Q: The target is antibiotic biosynthesis monooxygenase: MKFAQIIDFETERIDEVRDLLRAYEEQARSQARAGAPTTRTLLQDRANPRRYLAVVEFASYEEAMANSKAPETGELAGRLSELMTRPTVYTDCDVHED

The starting minibinder is: SENLTPDERDDREYREKLARALYEKAPYAEEVERYLRERGDEEGLRRLRFFRRLYERLKAGEKLNPAEFSGGVRFMERALERIKADQ

Predicted starting complex, target first:
């Protein structure tokens, strides 16, 4: 079953966040790392432009778990925390398709 | 016997390992803070606040994101290595 993580964050430094995400994703692609996300969609809250939702999809919960254990993912989380104006909220979801 | 699937068991064990590491590092937060302040390391101080929030959330029983745990633990490990290297 496909798995998604919704990452709800606030930042005044979105360009730096996007630079970190691009670097992380390029590294994952170049290494063909198992468990890499299949898609990432970045949404911006129209009522609060500092708030964003990243919807990150994985082929399965197992692949998401493998991704969360990668050292690069831990480093990314730590570096992103410096750019947030509040604690990031993570929501883990099973994907239901019609 | 256990009701967990193999993947759920592995995830639980990994989370427990990270939680133990976080508890092990928590007593050193004050020493790391002094070290970072002496060097004017504002980025490091922001990373230390992130670690302290993780510790409080863990004590409150929150099921935290594994990457956030790992990030906090790795930061503390590196900070303590820097302190040791400077001695």
């Amino acid at each position: 079953m496909k798995f998604a993580q919704i990452i709800d964050f606030e930042t005044e430094r979105i360009d730096e966040v996007r630079d970190l995400l691009r670097a992380y994703e390029e590294q994952a692609r170049s290494q063909a790392r198992a468990g890499a996300p299949t898609t990432r969609t970045l949404l911006q809250d129209r009522a609060n432009p500092r708030r964003y939702l990243a919807v990150v999809e994985f082929a399965s919960y197992e692949e998401a778990m493998a991704n969360s254990k990668a050292p690069e993912t831990g480093e990314l989380a730590g570096r992103l925390s410096e750019l947030m104006t509040r604690p990031t909220v993570y929501t883990d979801c099973d994907v239901h398709e019609d | 016997s256990e009701n967990l699937t193999p993947d759920e068991r592995d995830d639980r064990e990994y989370r427990e390992k990270l939680a133990r590491a976080l508890y092990e590092k928590a007593p050193y937060a004050e020493e790391v803070e002094r070290y970072l302040r002496e060097r004017g390391d504002e980025e490091g101080l922001r990373r230390l606040r992130f670690f302290r929030r993780l510790y409080e959330r863990l004590k409150a029983g929150e099921k935290l994101n594994p990457a956030e745990f790992s990030g906090g633990v790795r930061f503390m490990e590196r900070a303590l290595e820097r302190i040791k290297a400077d001695q």

A: Every structure and binding outcome here is a computer prediction, not a measurement.

Q: What does Tyr14Ala/Arg47Lys/Ala67Lys do to the binder?

A: This candidate ranks lower, so the start remains the reference. Originally, binder Tyr14 rests against target Lys69, binder Arg47 forms a salt bridge with target Glu82, and binder Ala67 touches target Thr73. The edited binder has no reliable placement, and no single edit can be blamed.

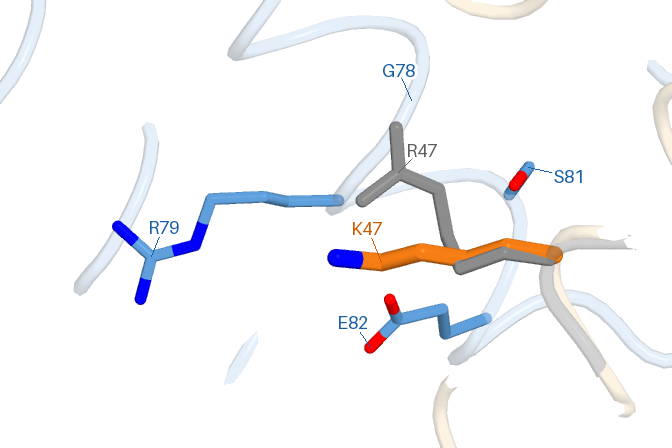
Arg47Lys is overlaid on the earlier pose near target Gly78 and Glu82, with the old side chain gray, the new one orange and target residues blue. These views use one predicted model apiece and draw its polar contacts as dashes; the description keeps to bonds found in a majority of the models.

Q: What about Asp7Pro, in the first helix?

A: The ranking is essentially unchanged, and the edit is not kept. Binder Asp7 lies close to another negative charge, target Glu62. Proline removes that pairing and touches target Tyr61 and Glu62, with no net benefit.

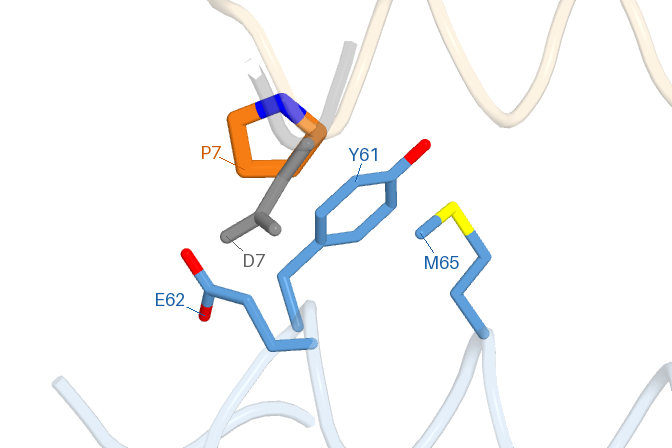
Asp7Pro is shown with target Tyr61, Glu62 and Met65.

Q: How does Ala67Met fare, in the third helix?

A: Predicted affinity decreases. The binder's small alanine sits against target Thr73, whereas methionine leaves the binding arrangement uncertain. There may be too little room for a long side chain.

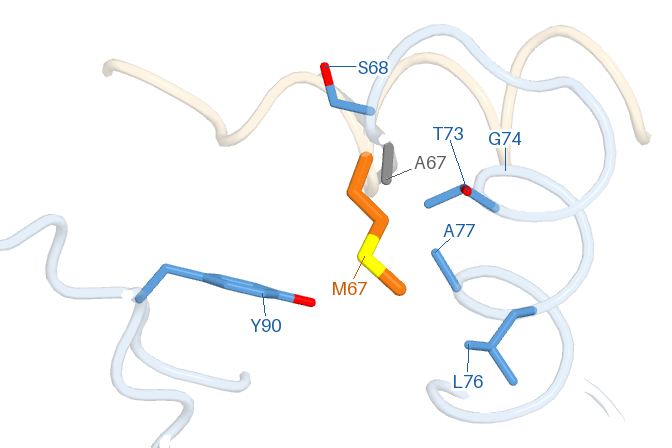
Ala67Met appears among target Ser68, Thr73, Ala77 and Tyr90.

Q: And Ala67Trp?

A: It also ranks lower, so alanine stays. No dependable pose shows what replaces the contact with target Thr73, but a loss with this bulky ring fits the idea of limited space.

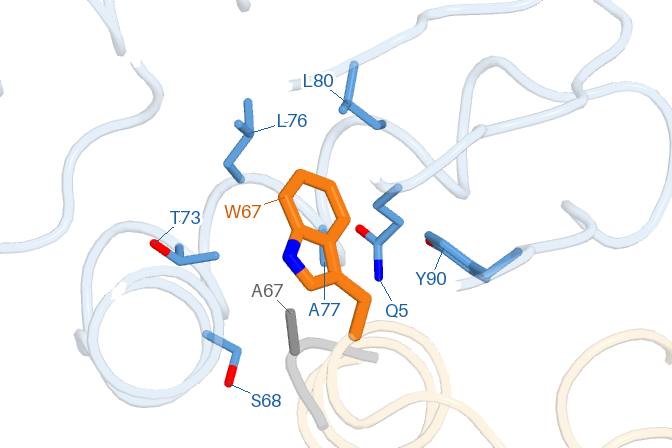
Ala67Trp is drawn with target Thr73, Leu76, Leu80 and Tyr90.

Q: What happens with Glu43His, in the second helix?

A: It comes out ahead in the prediction and becomes the reference. Binder Glu43 sits near the like charge of target Glu82, while histidine forms a hydrogen bond to that residue. Trading repulsion for a polar partner probably explains the gain.

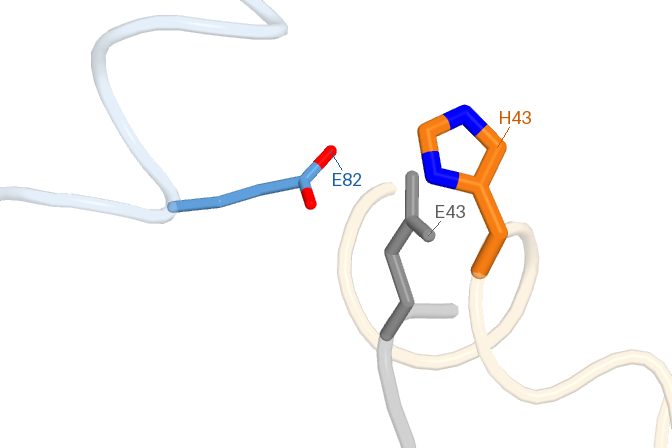
Glu43His is shown beside target Glu82.

Q: With His43 in the binder, what does Asp7Pro do?

A: Again the ranking holds level, and the reference stands. Both aspartate and proline touch target Tyr61 and Glu62 here. Proline relieves the charge conflict but reaches no additional target residue.

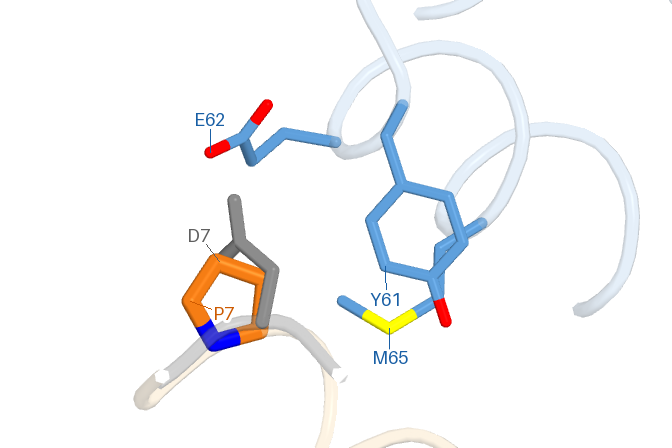
Asp7Pro appears next to target Tyr61, Glu62 and Met65.

Q: How does Asp7Leu compare?

A: Predicted affinity increases, and leucine is carried forward. It removes the negative charge near target Glu62, keeps contact with that residue and target Tyr61, and also reaches target Met65. Since proline removes the charge without a gain, leucine's larger nonpolar surface may be what helps.

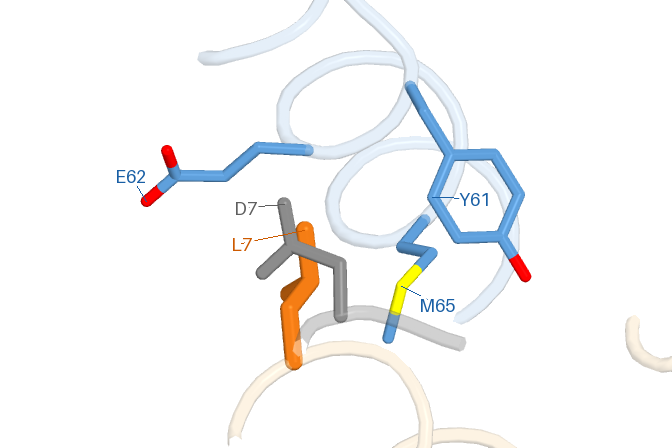
Asp7Leu is drawn with target Tyr61, Glu62 and Met65.

Q: What about Phe50Asn, in the second helix?

A: The candidate ranks far lower and is set aside. The binder's phenylalanine lies against target Ser81, and with asparagine the complex cannot be modelled with confidence. A small amide is probably a poor substitute for the ring's broad surface.

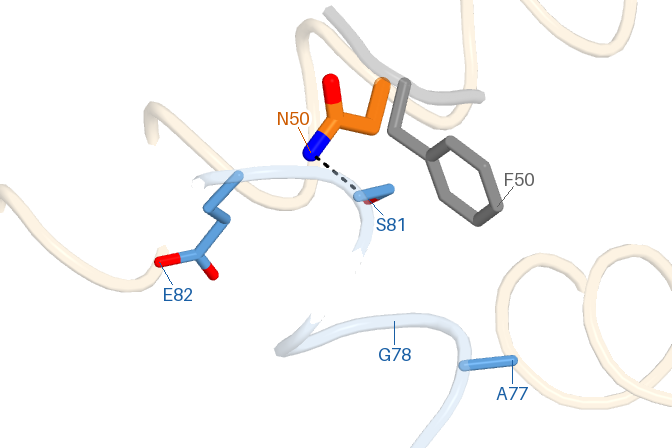
Phe50Asn is shown near target Ala77, Gly78 and Ser81.

Q: What does Asp11Met do in the first helix?

A: It ranks higher and becomes the reference. Aspartate hydrogen-bonds to target Tyr61 and touches target Met65. Methionine gives up the bond but lies against both Met65 and Lys69 of the target, while binder Asp10 gains a salt bridge to that lysine. Together, these contacts seem to outweigh the lost bond.

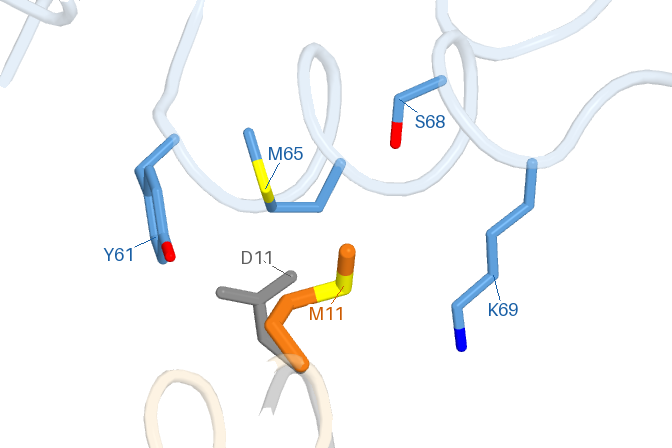
Asp11Met appears with target Tyr61, Met65 and Lys69.

Q: And Leu7Ser?

A: It comes out behind in the prediction. Serine still touches target Tyr61 and Glu62 and even hydrogen-bonds to the latter, but binder Glu68 loses its hydrogen bond to target Tyr90. That loss, or the smaller nonpolar surface, may cost more than the new bond returns.

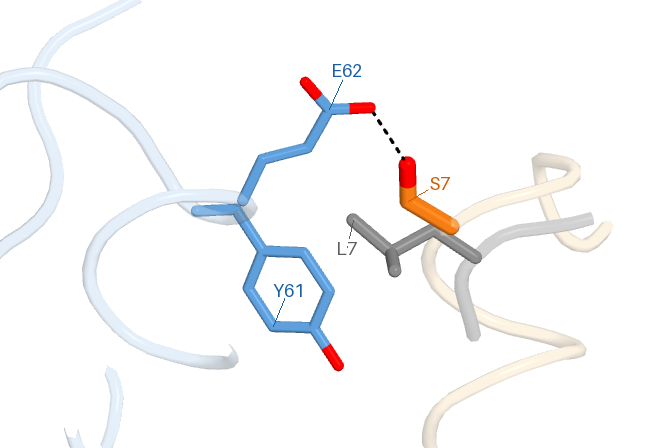
Leu7Ser is drawn beside target Tyr61 and Glu62.

Q: What about Leu7Pro?

A: Predicted affinity decreases sharply, so the reference keeps leucine. Proline retains contact with target Tyr61 but not target Glu62. The links from binder Asp10 to target Lys69 and from binder Glu68 to target Tyr90 also disappear, suggesting an effect beyond the edited site.

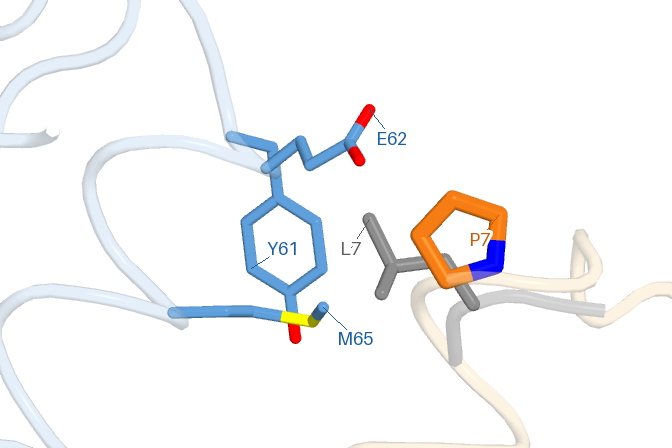
Leu7Pro is shown with target Tyr61, Glu62 and Met65.

Q: How does Met11Gln fare?

A: It falls far behind in the prediction, and methionine stays. Glutamine keeps the contact with target Met65 but loses the one with target Lys69. The two side chains are similar in length, so methionine's nonpolar character probably matters.

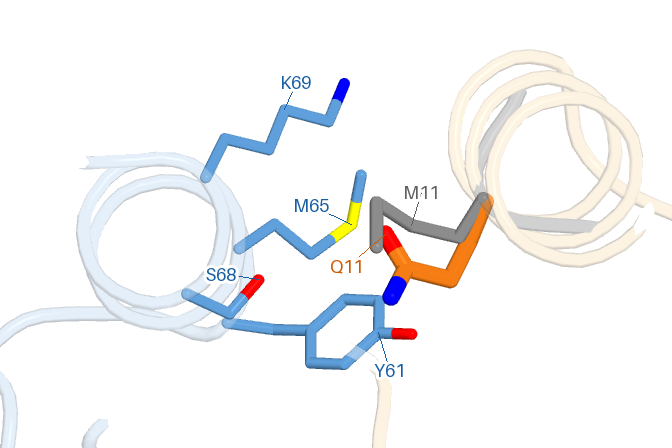
Met11Gln appears near target Met65 and Lys69.

Q: What happens with Leu7Pro/Leu22Ala/Ser70Gln?

A: This candidate ranks higher, and all three edits enter the reference. In the binder's third helix, Ser70 only grazes target Gly74. Glutamine settles against it and hydrogen-bonds to the backbone of target Ser68, Lys69 and Ala70. Proline touches target Tyr61 and Glu62 as leucine does, and binder position 22, in the first helix, has no consistent target contact either way. Glutamine offers the most visible explanation, but its effect is not isolated.

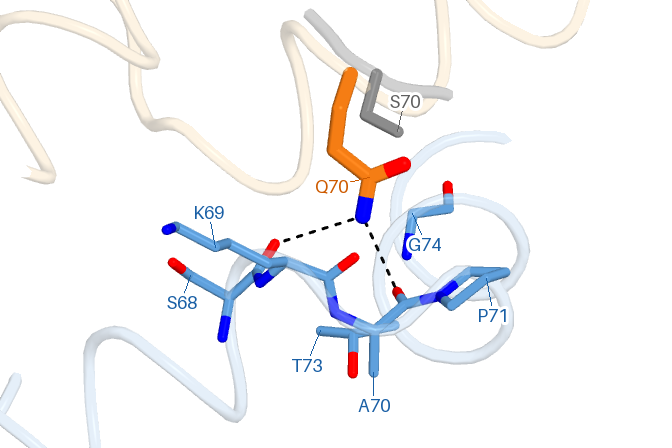
Ser70Gln is drawn with target Ser68, Lys69, Ala70 and Gly74.

Q: What does Phe50Asn do on this reference?

A: It ranks lower and is dropped. Phenylalanine covers target Gly78 and Ser81, whereas asparagine makes a hydrogen bond to the serine. Binder Met11 gains contact with target Tyr61, but binder Gln70 loses touch with target Gly74. Again, the ring's coverage appears to be worth more than an amide.

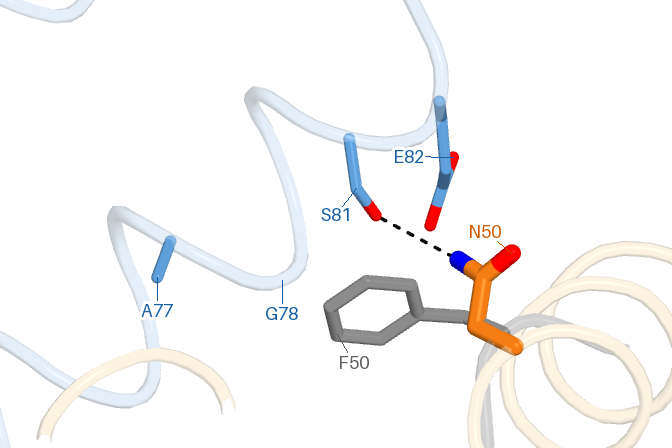
Phe50Asn is shown beside target Gly78, Ser81 and Glu82.

Q: How about Glu8Asp/Ala67Ser/Arg74Tyr?

A: There is a large decrease in predicted affinity, and none of the edits is kept. In the reference, binder Glu8, Ala67 and Arg74 touch target Tyr61, Thr73 and Pro71, respectively. The candidate's pose is too uncertain for contacts to explain the drop.

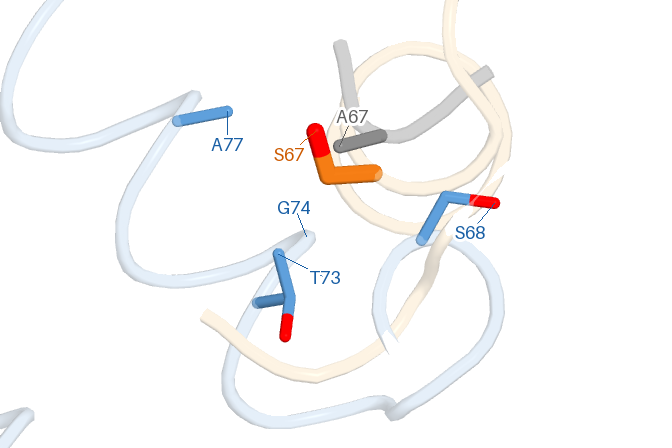
Ala67Ser is overlaid on the earlier pose near target Ser68, Thr73 and Ala77.

Q: And Gln70Asn?

A: It comes out behind in the prediction, so glutamine stays. Asparagine bonds to the backbone of the same target residues, Ser68, Lys69 and Ala70, and still touches target Gly74. The contacts do not explain the difference, though the shorter side chain might bond with poorer geometry.

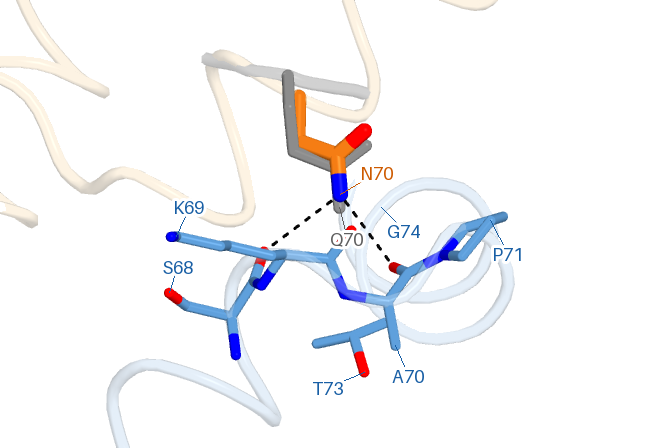
Gln70Asn appears with target Ser68, Lys69, Ala70 and Gly74.

Q: What does Glu8Tyr/Phe50Asp/Glu68Asn do?

A: It ranks far lower, leaving the reference unchanged. Before the edits, binder Glu8 touches target Tyr61, binder Phe50 covers target Gly78 and Ser81, and binder Glu68 hydrogen-bonds to target Tyr90. Afterwards, no trustworthy pose emerges. Losing the phenylalanine ring may contribute, as with asparagine, but these edits cannot be separated.

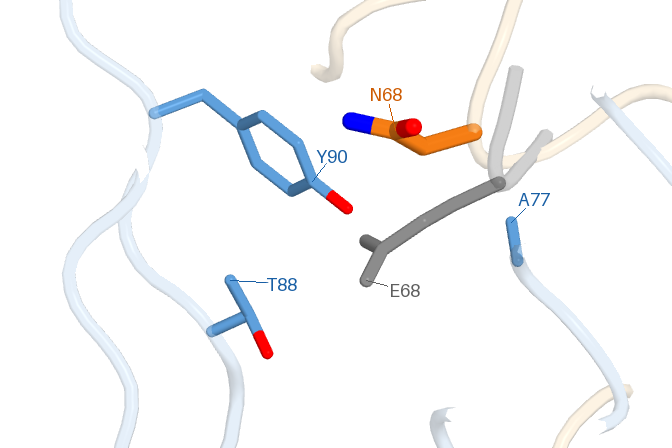
Glu68Asn is overlaid on the earlier pose near target Ala77, Thr88 and Tyr90.

Q: Which design ranks highest overall?

A: The one carrying Asp7Pro/Asp11Met/Leu22Ala/Glu43His/Ser70Gln. It ranks far higher than the start, and its interface is predicted with confidence.

Its sequence is: SENLTPPERDMREYREKLARAAYEKAPYAEEVERYLRERGDEHGLRRLRFFRRLYERLKAGEKLNPAEFQGGVRFMERALERIKADQ

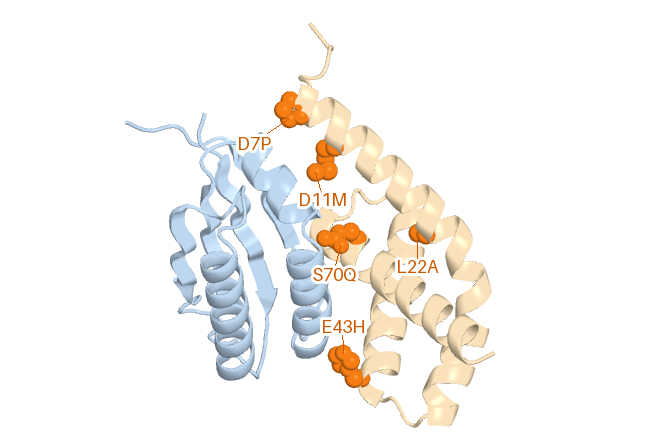
The whole complex shows the target in pale blue and the binder in pale orange, with side chains that differ from the start as orange spheres.

Q: What does this target want from a binder?

A: On the binder's first helix, the predictions favor nonpolar contact with target Tyr61 and Met65. Methionine beats aspartate or glutamine at position 11, and leucine leads the single edits at position 7, although the top design carries proline as part of a combination. Binder Asp10 and Tyr14 engage target Lys69.

On the second helix, they favor histidine at 43 as a partner for target Glu82, and phenylalanine at 50 over target Gly78 and Ser81. Binder Arg46 and Arg47 form salt bridges with target Glu82 and Glu75, respectively, though neither is tested alone.

On the third helix, they favor a small alanine at 67 against target Thr73, and glutamine at 70 reaching the target backbone, with binder Glu68 bonding to target Tyr90.

The predictions argue against an acid at binder position 43, bulk at 67, a shorter amide at 70, and polar replacements for the methionine at 11 or the ring at 50.